# Mutating a nanobody against a TusA-like sulfurtransferase

The target is a TusA-like sulfurtransferase from Gammaproteobacteria.

Target sequence: MIETLTCDAELDARGLNCPLPLLKAKMELNRLASGAVLKVIATDAGSQRDFSTFARLSGHTLLHETAESGTYTYWLRKA

Starting nanobody, numbered sequentially rather than by an antibody scheme: EVQLVESGGGLVQAGGSLRLSCVASGIKISDHFLAWYRQPPGNERDWVATIIEGMIFYADSVKGRFTVSRDNAKNTLYLQMNSLEPEDTATYYCWDADNEIWGQGTLVTVSS

The two are predicted to dock like this:
């Protein structure tokens, strides 16, 4: 169920502008084992394209994303 | 051990160009998040540009004038700085996000 998507770590990147949410997400992913899930919360609208592109290029999986009331949330699985 | 060494700084006239180099050892530069920062005299370090998995991001103040590139064979990150302004005067630092390691910096002075 989408509403119950679990994660192994959470990064609060609200209030940060590009590229800081992505930079911090990379640092957190570095600390995770393969297969682990990082939840990222951001408020920069440009982050949607950034995280989509990052997942595609890095090989990490963007499992799910939500956008609601200026808050953008991403679930990334470490390759 | 991871080490980053910047070079290429110097004195340049406004409107001029410089290319900075950051030579890395102990890491493979193509596999890391790398950034350029600068510290103007008497101020804090400011973000300039970042290269992440082939994506390149610039601060608004340098967009269109600065270009990041890398040479994987030489394990070197470059910052090409064009149309330099006195406000670009600073010590420029290379940074590796993956190891949280700074280089020692290279001074750029832009005179009017």
């Amino acid at each position: 169920m989408i509403e119950t998507l679990t994660c192994d770590a959470e990064l609060d990147a609200r209030g940060l502008n590009c590229p800081l949410p992505l930079l911090k997400a990379k640092m957190e992913l570095n600390r995770l084992a393969s297969g682990a899930v990082l939840k990222v919360i951001a408020t920069d609208a440009g982050s949607q394209r950034d995280f989509s592109t990052f997942a595609r290029l890095s090989g990490h999986t963007l499992l799910h994303e939500t956008a609601e009331s200026g808050t953008y949330t991403y679930w990334l699985r470490k390759a | 051990e991871v080490q980053l060494v910047e070079s290429g700084g110097g004195l340049v006239q406004a409107g001029g160009s410089l290319r900075l180099s950051c030579v890395a050892s102990g890491i493979k530069i193509s596999d890391h998040f790398l950034a350029w920062y600068r510290q103007p005299p008497g101020n804090e370090r400011d973000w300039v540009a970042t290269i992440i998995e082939g994506m390149i991001f610039y601060a608004d103040s340098v967009k269109g004038r600065f270009t990041v590139s890398r040479d994987n064979a030489k394990n070197t990150l470059y910052l090409q700085m064009n149309s330099l302004e006195p406000e670009d005067t600073a010590t420029y630092y290379c940074w590796d996000a993956d190891n949280e390691i700074w280089g020692q910096g290279t001074l750029v002075t832009v005179s009017s």

Every structure and binding outcome here is a computed prediction, not a measurement.

## 1. Ile52 to Leu, Gly54 to Ala

What should we expect from mutating the binder's Ile52 to Leu and Gly54 to Ala, both in CDR2? Binding is likely improved over the starting design, and this candidate becomes the incumbent, the best so far and the base for further mutations.

Ile52 lies against the target's Leu22 and Phe54, whereas Leu52 meets target Leu57. Position 54 of the binder makes no lasting contact either way. Binder Phe33 also gains target Leu22, and binder Met55 gains target Asp50. The loop may fit better overall, but we cannot credit either mutation alone.

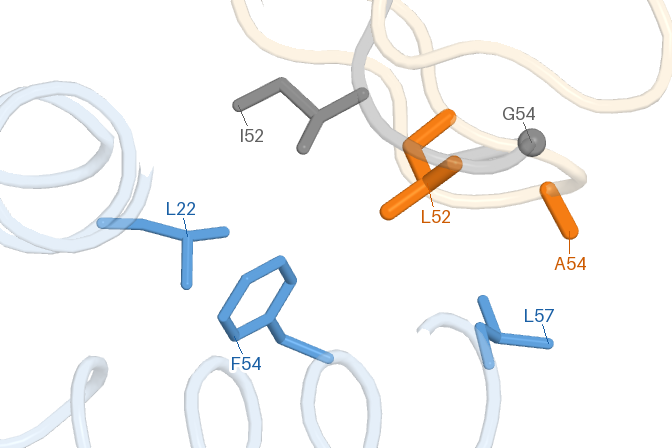
Ile52 to Leu and Gly54 to Ala, with old side chains gray, new ones orange, and the target's Leu22, Phe54 and Leu57 blue. Throughout, dashed lines are the polar contacts of just the one model drawn; the discussion ignores those that don't recur across predictions.

## 2. Phe57 to Ser

What is predicted for binding when CDR2's Phe57 goes to Ser? Decline, so the incumbent stays.

The phenyl ring covers the target's Cys18, Pro19 and Asp50. With serine, the binder cannot be placed reliably. A small polar side chain probably cannot replace that broad nonpolar surface.

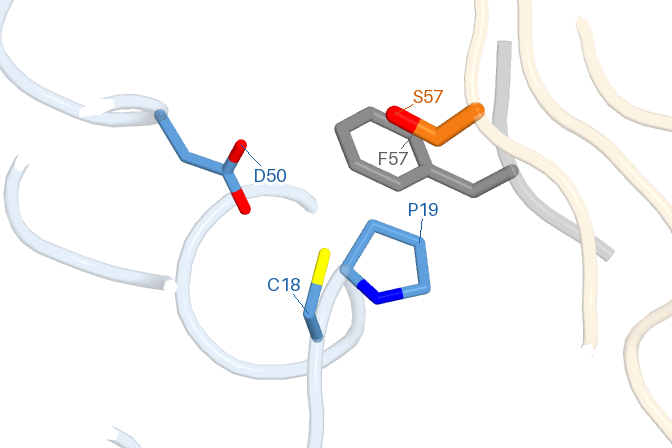
Phe57 to Ser, with target Cys18, Pro19 and Asp50.

## 3. Phe57 to Gln, Asp98 to Asn

Which way does predicted binding move with Phe57 to Gln and, in CDR3, Asp98 to Asn? Steeply downward, and neither is kept.

The candidate gives up both the ring over target Cys18, Pro19 and Asp50 and the charge that forms a salt bridge with target Lys26. No dependable pose emerges, and either loss could be responsible.

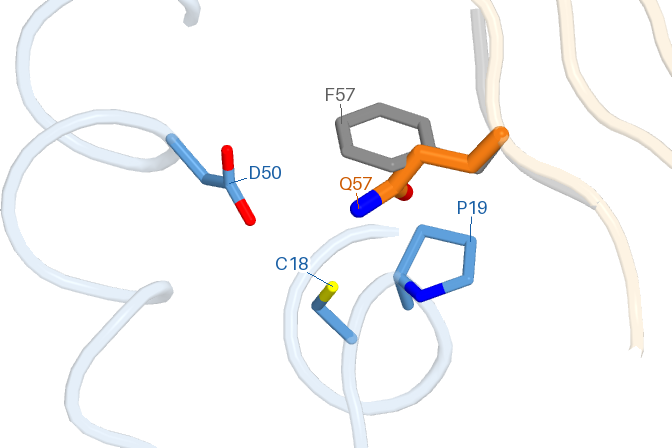
Phe57 to Gln, overlaid on the earlier design's pose, with target Cys18, Pro19 and Asp50.

## 4. Ala97 to Leu

Is binding better after CDR3's Ala97 to Leu, or not? Not better; it is predicted to be about unchanged, so alanine stays.

Both residues hydrogen-bond to target Asn30 through the backbone, which needs no particular side chain. Leucine adds packing against target Lys26, and binder Thr50 reaches target Leu23, but added contact brings no evident benefit.

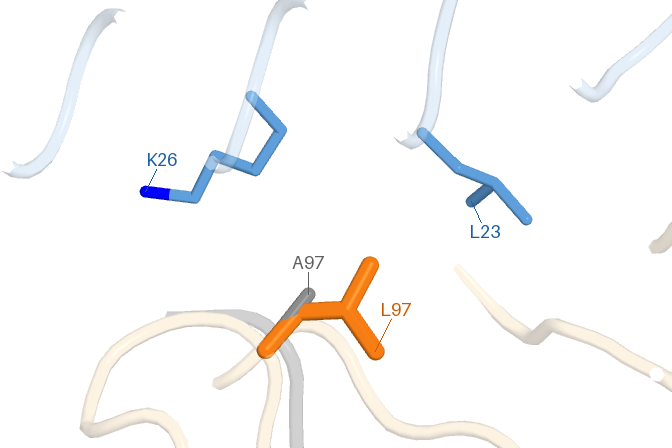
Ala97 to Leu, with target Leu23 and Lys26.

## 5. Glu53 to Leu

How does Glu53 to Leu, in CDR2, compare with the incumbent? It outperforms it by a wide margin in predicted affinity and takes its place.

Glutamate rests only on target Leu57, while leucine fits against the target's helical Phe54, Leu57 and Ser58. This largely hydrophobic patch plausibly prefers a nonpolar partner to a charge that is costly to remove from water. Neighbours shift too: binder Phe33 leaves target Leu22, Lys26 and Phe54 for Pro19, while the binder's Leu52 and Met55 gain target Lys26 and Leu22, respectively.

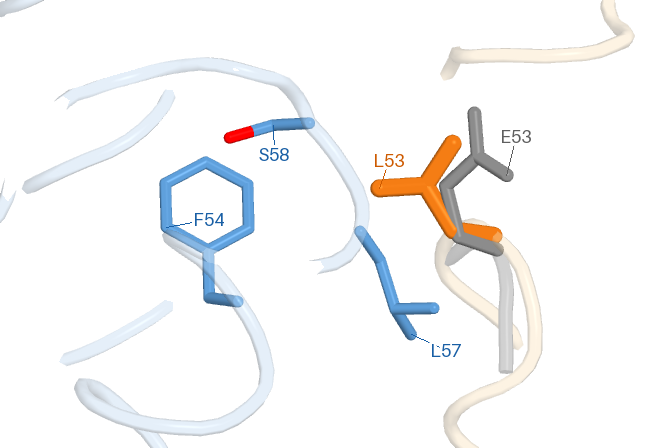
Glu53 to Leu, with the old binder overlaid on the new pose beside target Phe54, Leu57 and Ser58.

## 6. Ile56 to Thr

Will the nanobody keep, gain or lose binding with Ile56 to Thr in CDR2? It is likely to gain, and threonine is carried forward.

Neither residue touches the target consistently, so the contacts do not explain this result.

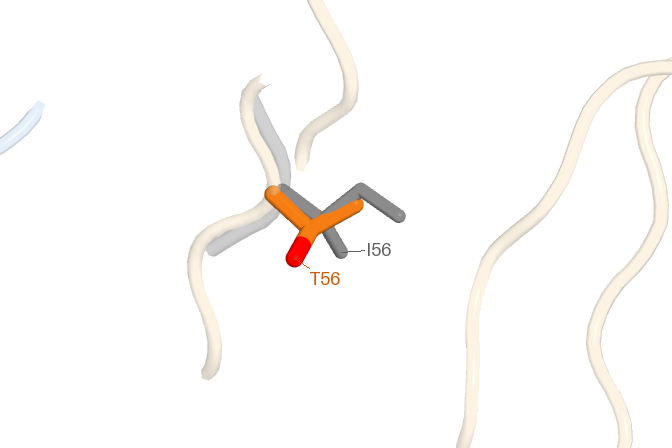
Ile56 to Thr, with no target residue near enough to draw.

## 7. Phe57 to Val

What should we expect from the binder's Phe57 to Val? Binding is likely much impaired, and the incumbent stands.

Phenylalanine now spans target Cys18, Pro19, Leu22 and Asp50; valine only grazes Cys18 and Asp50. Among other shifts, binder Leu53 loses target Phe54 and binder Met55 loses target Leu57. Being hydrophobic seems insufficient here without a ring's reach.

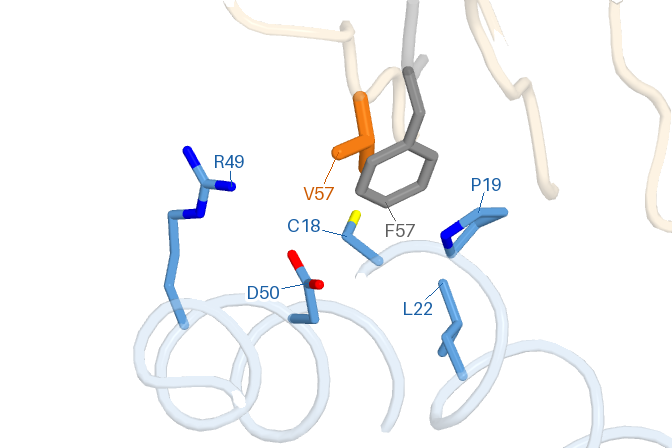
Phe57 to Val, with target Cys18, Pro19, Leu22, Arg49 and Asp50.

## 8. Ala54 to Thr, Phe57 to Tyr

What verdict describes the predicted effect of the binder's Ala54 to Thr with Phe57 to Tyr? Decline, and both are dropped.

Tyrosine keeps the ring's contacts and adds a hydrogen bond to target Asp50. Threonine, like alanine, just brushes target Leu57. Binder Met55, however, loses target Asp50 and Leu57. That lost packing may outweigh the new bond, though we cannot tell which mutation causes it.

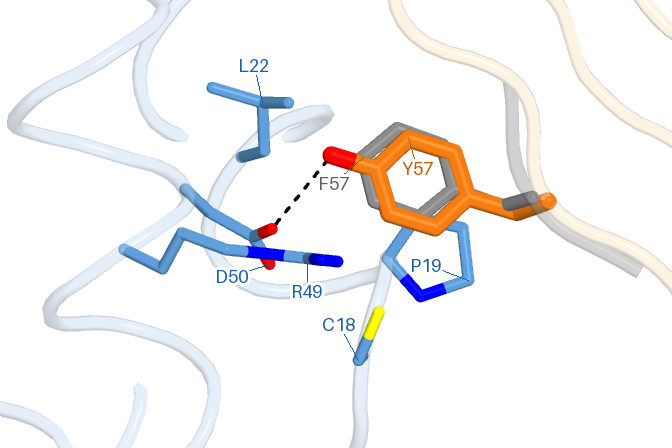
Phe57 to Tyr, with target Cys18, Pro19, Leu22, Arg49 and Asp50.

## 9. Met55 to Arg, Asp98 to Thr

Where does modelled binding go with the binder's Met55 to Arg and Asp98 to Thr? Far downward, leaving the incumbent in place.

Methionine nestles among target Leu22, Asp50, Thr53, Phe54 and Leu57, while aspartate pairs with target Lys26 and hydrogen-bonds to Asn30. The candidate has no trustworthy pose. Putting a charge into a mostly nonpolar site could hurt, as could removing the salt bridge.

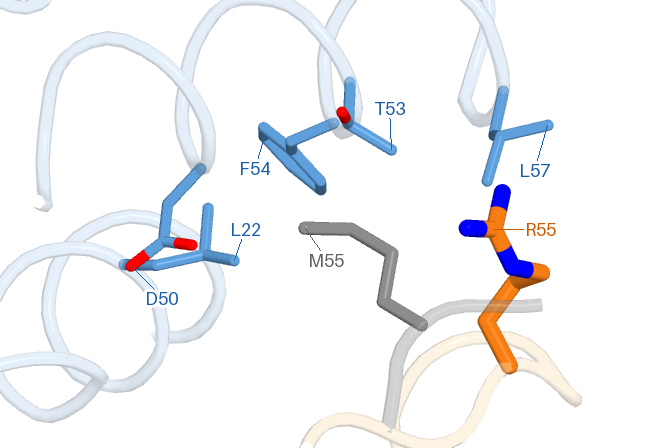
Met55 to Arg, with target Leu22, Asp50, Thr53, Phe54 and Leu57.

## 10. Phe33 to Gln, Leu52 to Phe, Asp98 to Ser

Is binding better after Phe33 to Gln, Leu52 to Phe and Asp98 to Ser, one in each CDR? No, it is predicted to be far worse, and none is kept.

In the incumbent, Phe33 covers target Pro19 and Leu23, and Leu52 sits against target Leu22, Lys26 and Phe54. The candidate's placement is uncertain, so a lost ring, crowding at 52 and the missing Asp98 charge all remain possible causes.

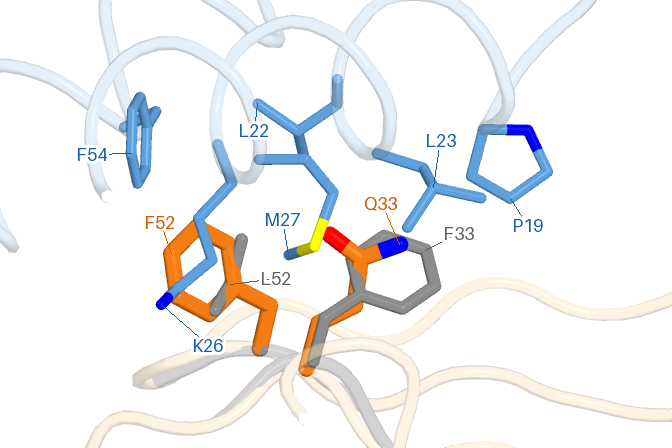
Phe33 to Gln and Leu52 to Phe, overlaid on the earlier design's pose, with target Pro19, Leu22, Leu23, Lys26, Met27 and Phe54.

## 11. Asp31 to Trp, His32 to Asp, Leu53 to Phe

How does a candidate with CDR1's Asp31 to Trp and His32 to Asp, plus CDR2's Leu53 to Phe, compare? Its predicted affinity falls short of the incumbent's, so it is set aside.

Position 31 trades a backbone hydrogen bond to target Lys26 for a glancing touch, and position 32 stays marginal. Phe53 meets the same target residues as leucine. The lost bond may matter, but these mutations cannot be judged separately.

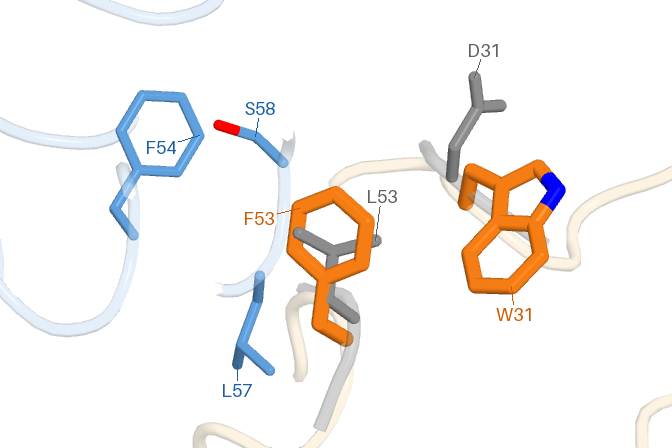
Leu53 to Phe and Asp31 to Trp, with target Phe54, Leu57 and Ser58.

## 12. Ser30 to Glu, Asp31 to Arg, Thr50 to Ser

Do we keep, gain or lose binding with Ser30 to Glu and Asp31 to Arg in CDR1, and Thr50 to Ser in CDR2? A gain is predicted, and all three enter the incumbent.

Arg31 retains the backbone hydrogen bond to target Lys26 and adds a bond to the backbone of target Ser58. Binder position 30 still has no stable contact, and Ser50 touches target Pro19 more lightly than threonine does. Arginine's long reach may help, although it is not tested alone.

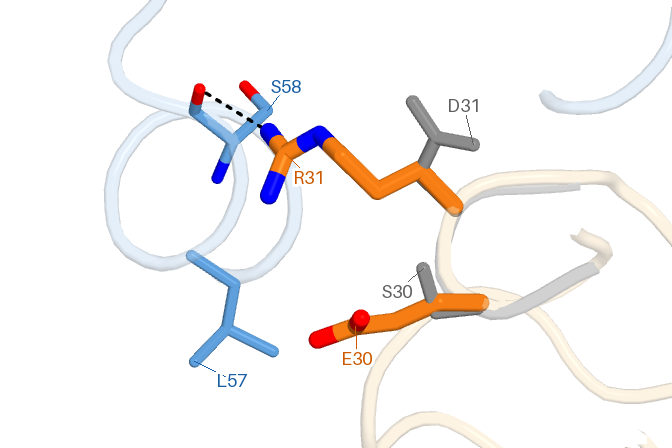
Asp31 to Arg and Ser30 to Glu, with target Leu57 and Ser58.

## 13. Asp98 to Lys

What is the expected outcome of the binder's Asp98 to Lys? Binding is likely severely impaired, so aspartate stays.

The salt bridge to target Lys26 and hydrogen bond to target Asn30 give way to simple packing on Asn30. Binder Arg31 also loses its bond to Lys26. Reversing the charge probably turns attraction into repulsion.

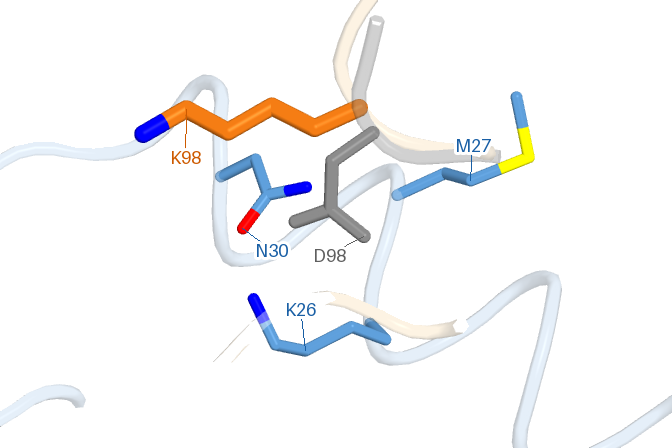
Asp98 to Lys, with target Lys26, Met27 and Asn30.

## 14. Arg31 to Ser, Asp98 to Ser

Briefly, what follows from the binder's Arg31 to Ser and Asp98 to Ser? A large predicted decline, and neither is adopted.

Ser31 only skims target Lys26, and Ser98 only skims target Asn30. The hydrogen bonds from both positions disappear along with the salt bridge, suggesting that these short, neutral side chains cannot sustain the polar side of the interface.

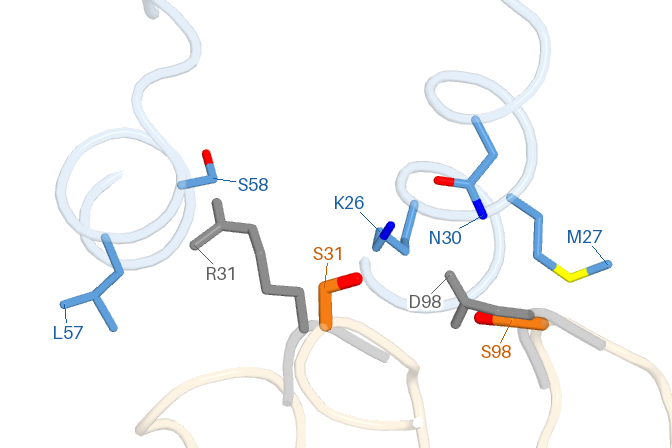
Asp98 to Ser and Arg31 to Ser, with target Lys26, Met27, Asn30, Leu57 and Ser58.

## 15. Leu52 to Ile, Ala54 to Tyr, Phe57 to Arg

Which direction does computed binding take with Leu52 to Ile, Ala54 to Tyr and Phe57 to Arg in CDR2? Sharply downward; the incumbent remains.

Arg57 forms a salt bridge with target Asp50 but abandons Pro19 and Leu22. Ile52 holds only target Phe54, while Tyr54 settles onto target Leu57. The new interactions apparently cannot repay the packing lost.

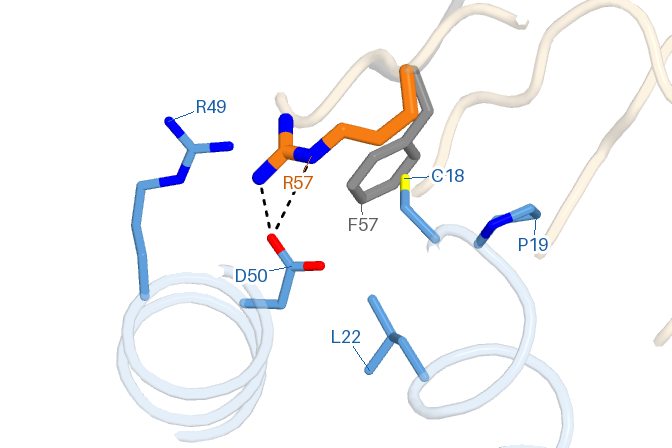
Phe57 to Arg, with target Cys18, Pro19, Leu22, Arg49 and Asp50.

## 16. Asp98 to His

Is the binder better after Asp98 to His, or not? It is not: predicted binding is far worse, and aspartate is retained.

Histidine still hydrogen-bonds to target Asn30 but makes no salt bridge with target Lys26. Together with the lysine result, this points to the negative charge as what matters at 98.

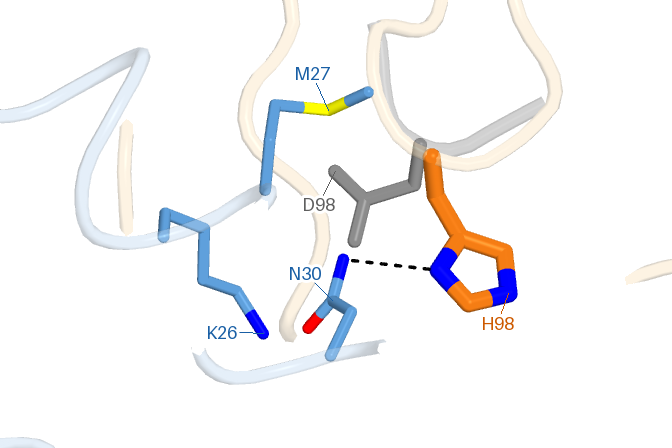
Asp98 to His, with target Lys26, Met27 and Asn30.

## 17. Phe57 to Trp

How does the binder with Phe57 to Trp compare with the incumbent? It matches it closely in predicted affinity, so phenylalanine stays.

Tryptophan keeps target Pro19, Leu22 and Asp50, loses Cys18 and adds a hydrogen bond to Asp50. A broad aromatic face seems to be the main requirement, and as with tyrosine, the added bond comes with no net gain.

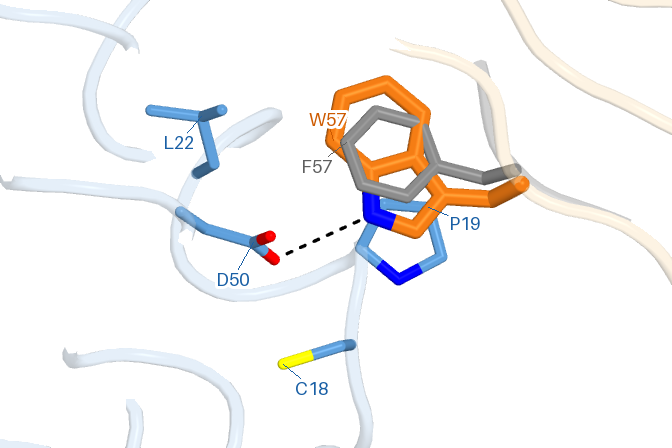
Phe57 to Trp, with target Cys18, Pro19, Leu22 and Asp50.

## What does this target want from a binder?

The best design is candidate 12, predicted to bind far better than the start. It carries Ser30 to Glu, Asp31 to Arg, Thr50 to Ser, Ile52 to Leu, Glu53 to Leu, Gly54 to Ala and Ile56 to Thr.

Final sequence: EVQLVESGGGLVQAGGSLRLSCVASGIKIERHFLAWYRQPPGNERDWVASILLAMTFYADSVKGRFTVSRDNAKNTLYLQMNSLEPEDTATYYCWDADNEIWGQGTLVTVSS

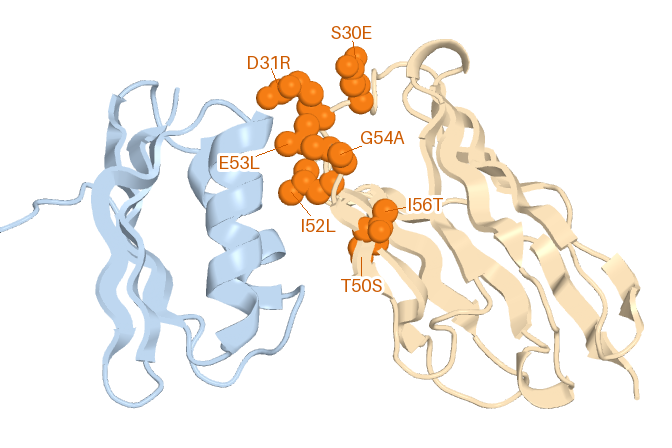
The final complex, with the target pale blue, the binder pale orange and side chains that differ from the start as orange spheres.

The predictions favor a hydrophobic CDR2. The binder's Leu52, Leu53 and Met55 cover the helical surface around target Leu22, Phe54 and Leu57, and leucine in place of glutamate at 53 gives the clearest single gain. Binder position 57 does best with Phe or Trp over target Pro19 and Leu22. The binder's Phe33, Trp47, Trp95 and Ala97 extend the packing across target Pro19, Leu23 and Met27, though neither tryptophan is varied.

Among polar contacts, the predictions favor a negative charge at binder position 98, facing target Lys26, and more tentatively Arg31 reaching the backbone of target Ser58. They also favor binder Thr56, for reasons the contacts leave open. They argue against removing the Asp98 charge, against small or nonaromatic residues at 57 and, less certainly, against arginine at 55. An extra hydrogen bond or salt bridge appears to be a poor trade when it costs nonpolar packing.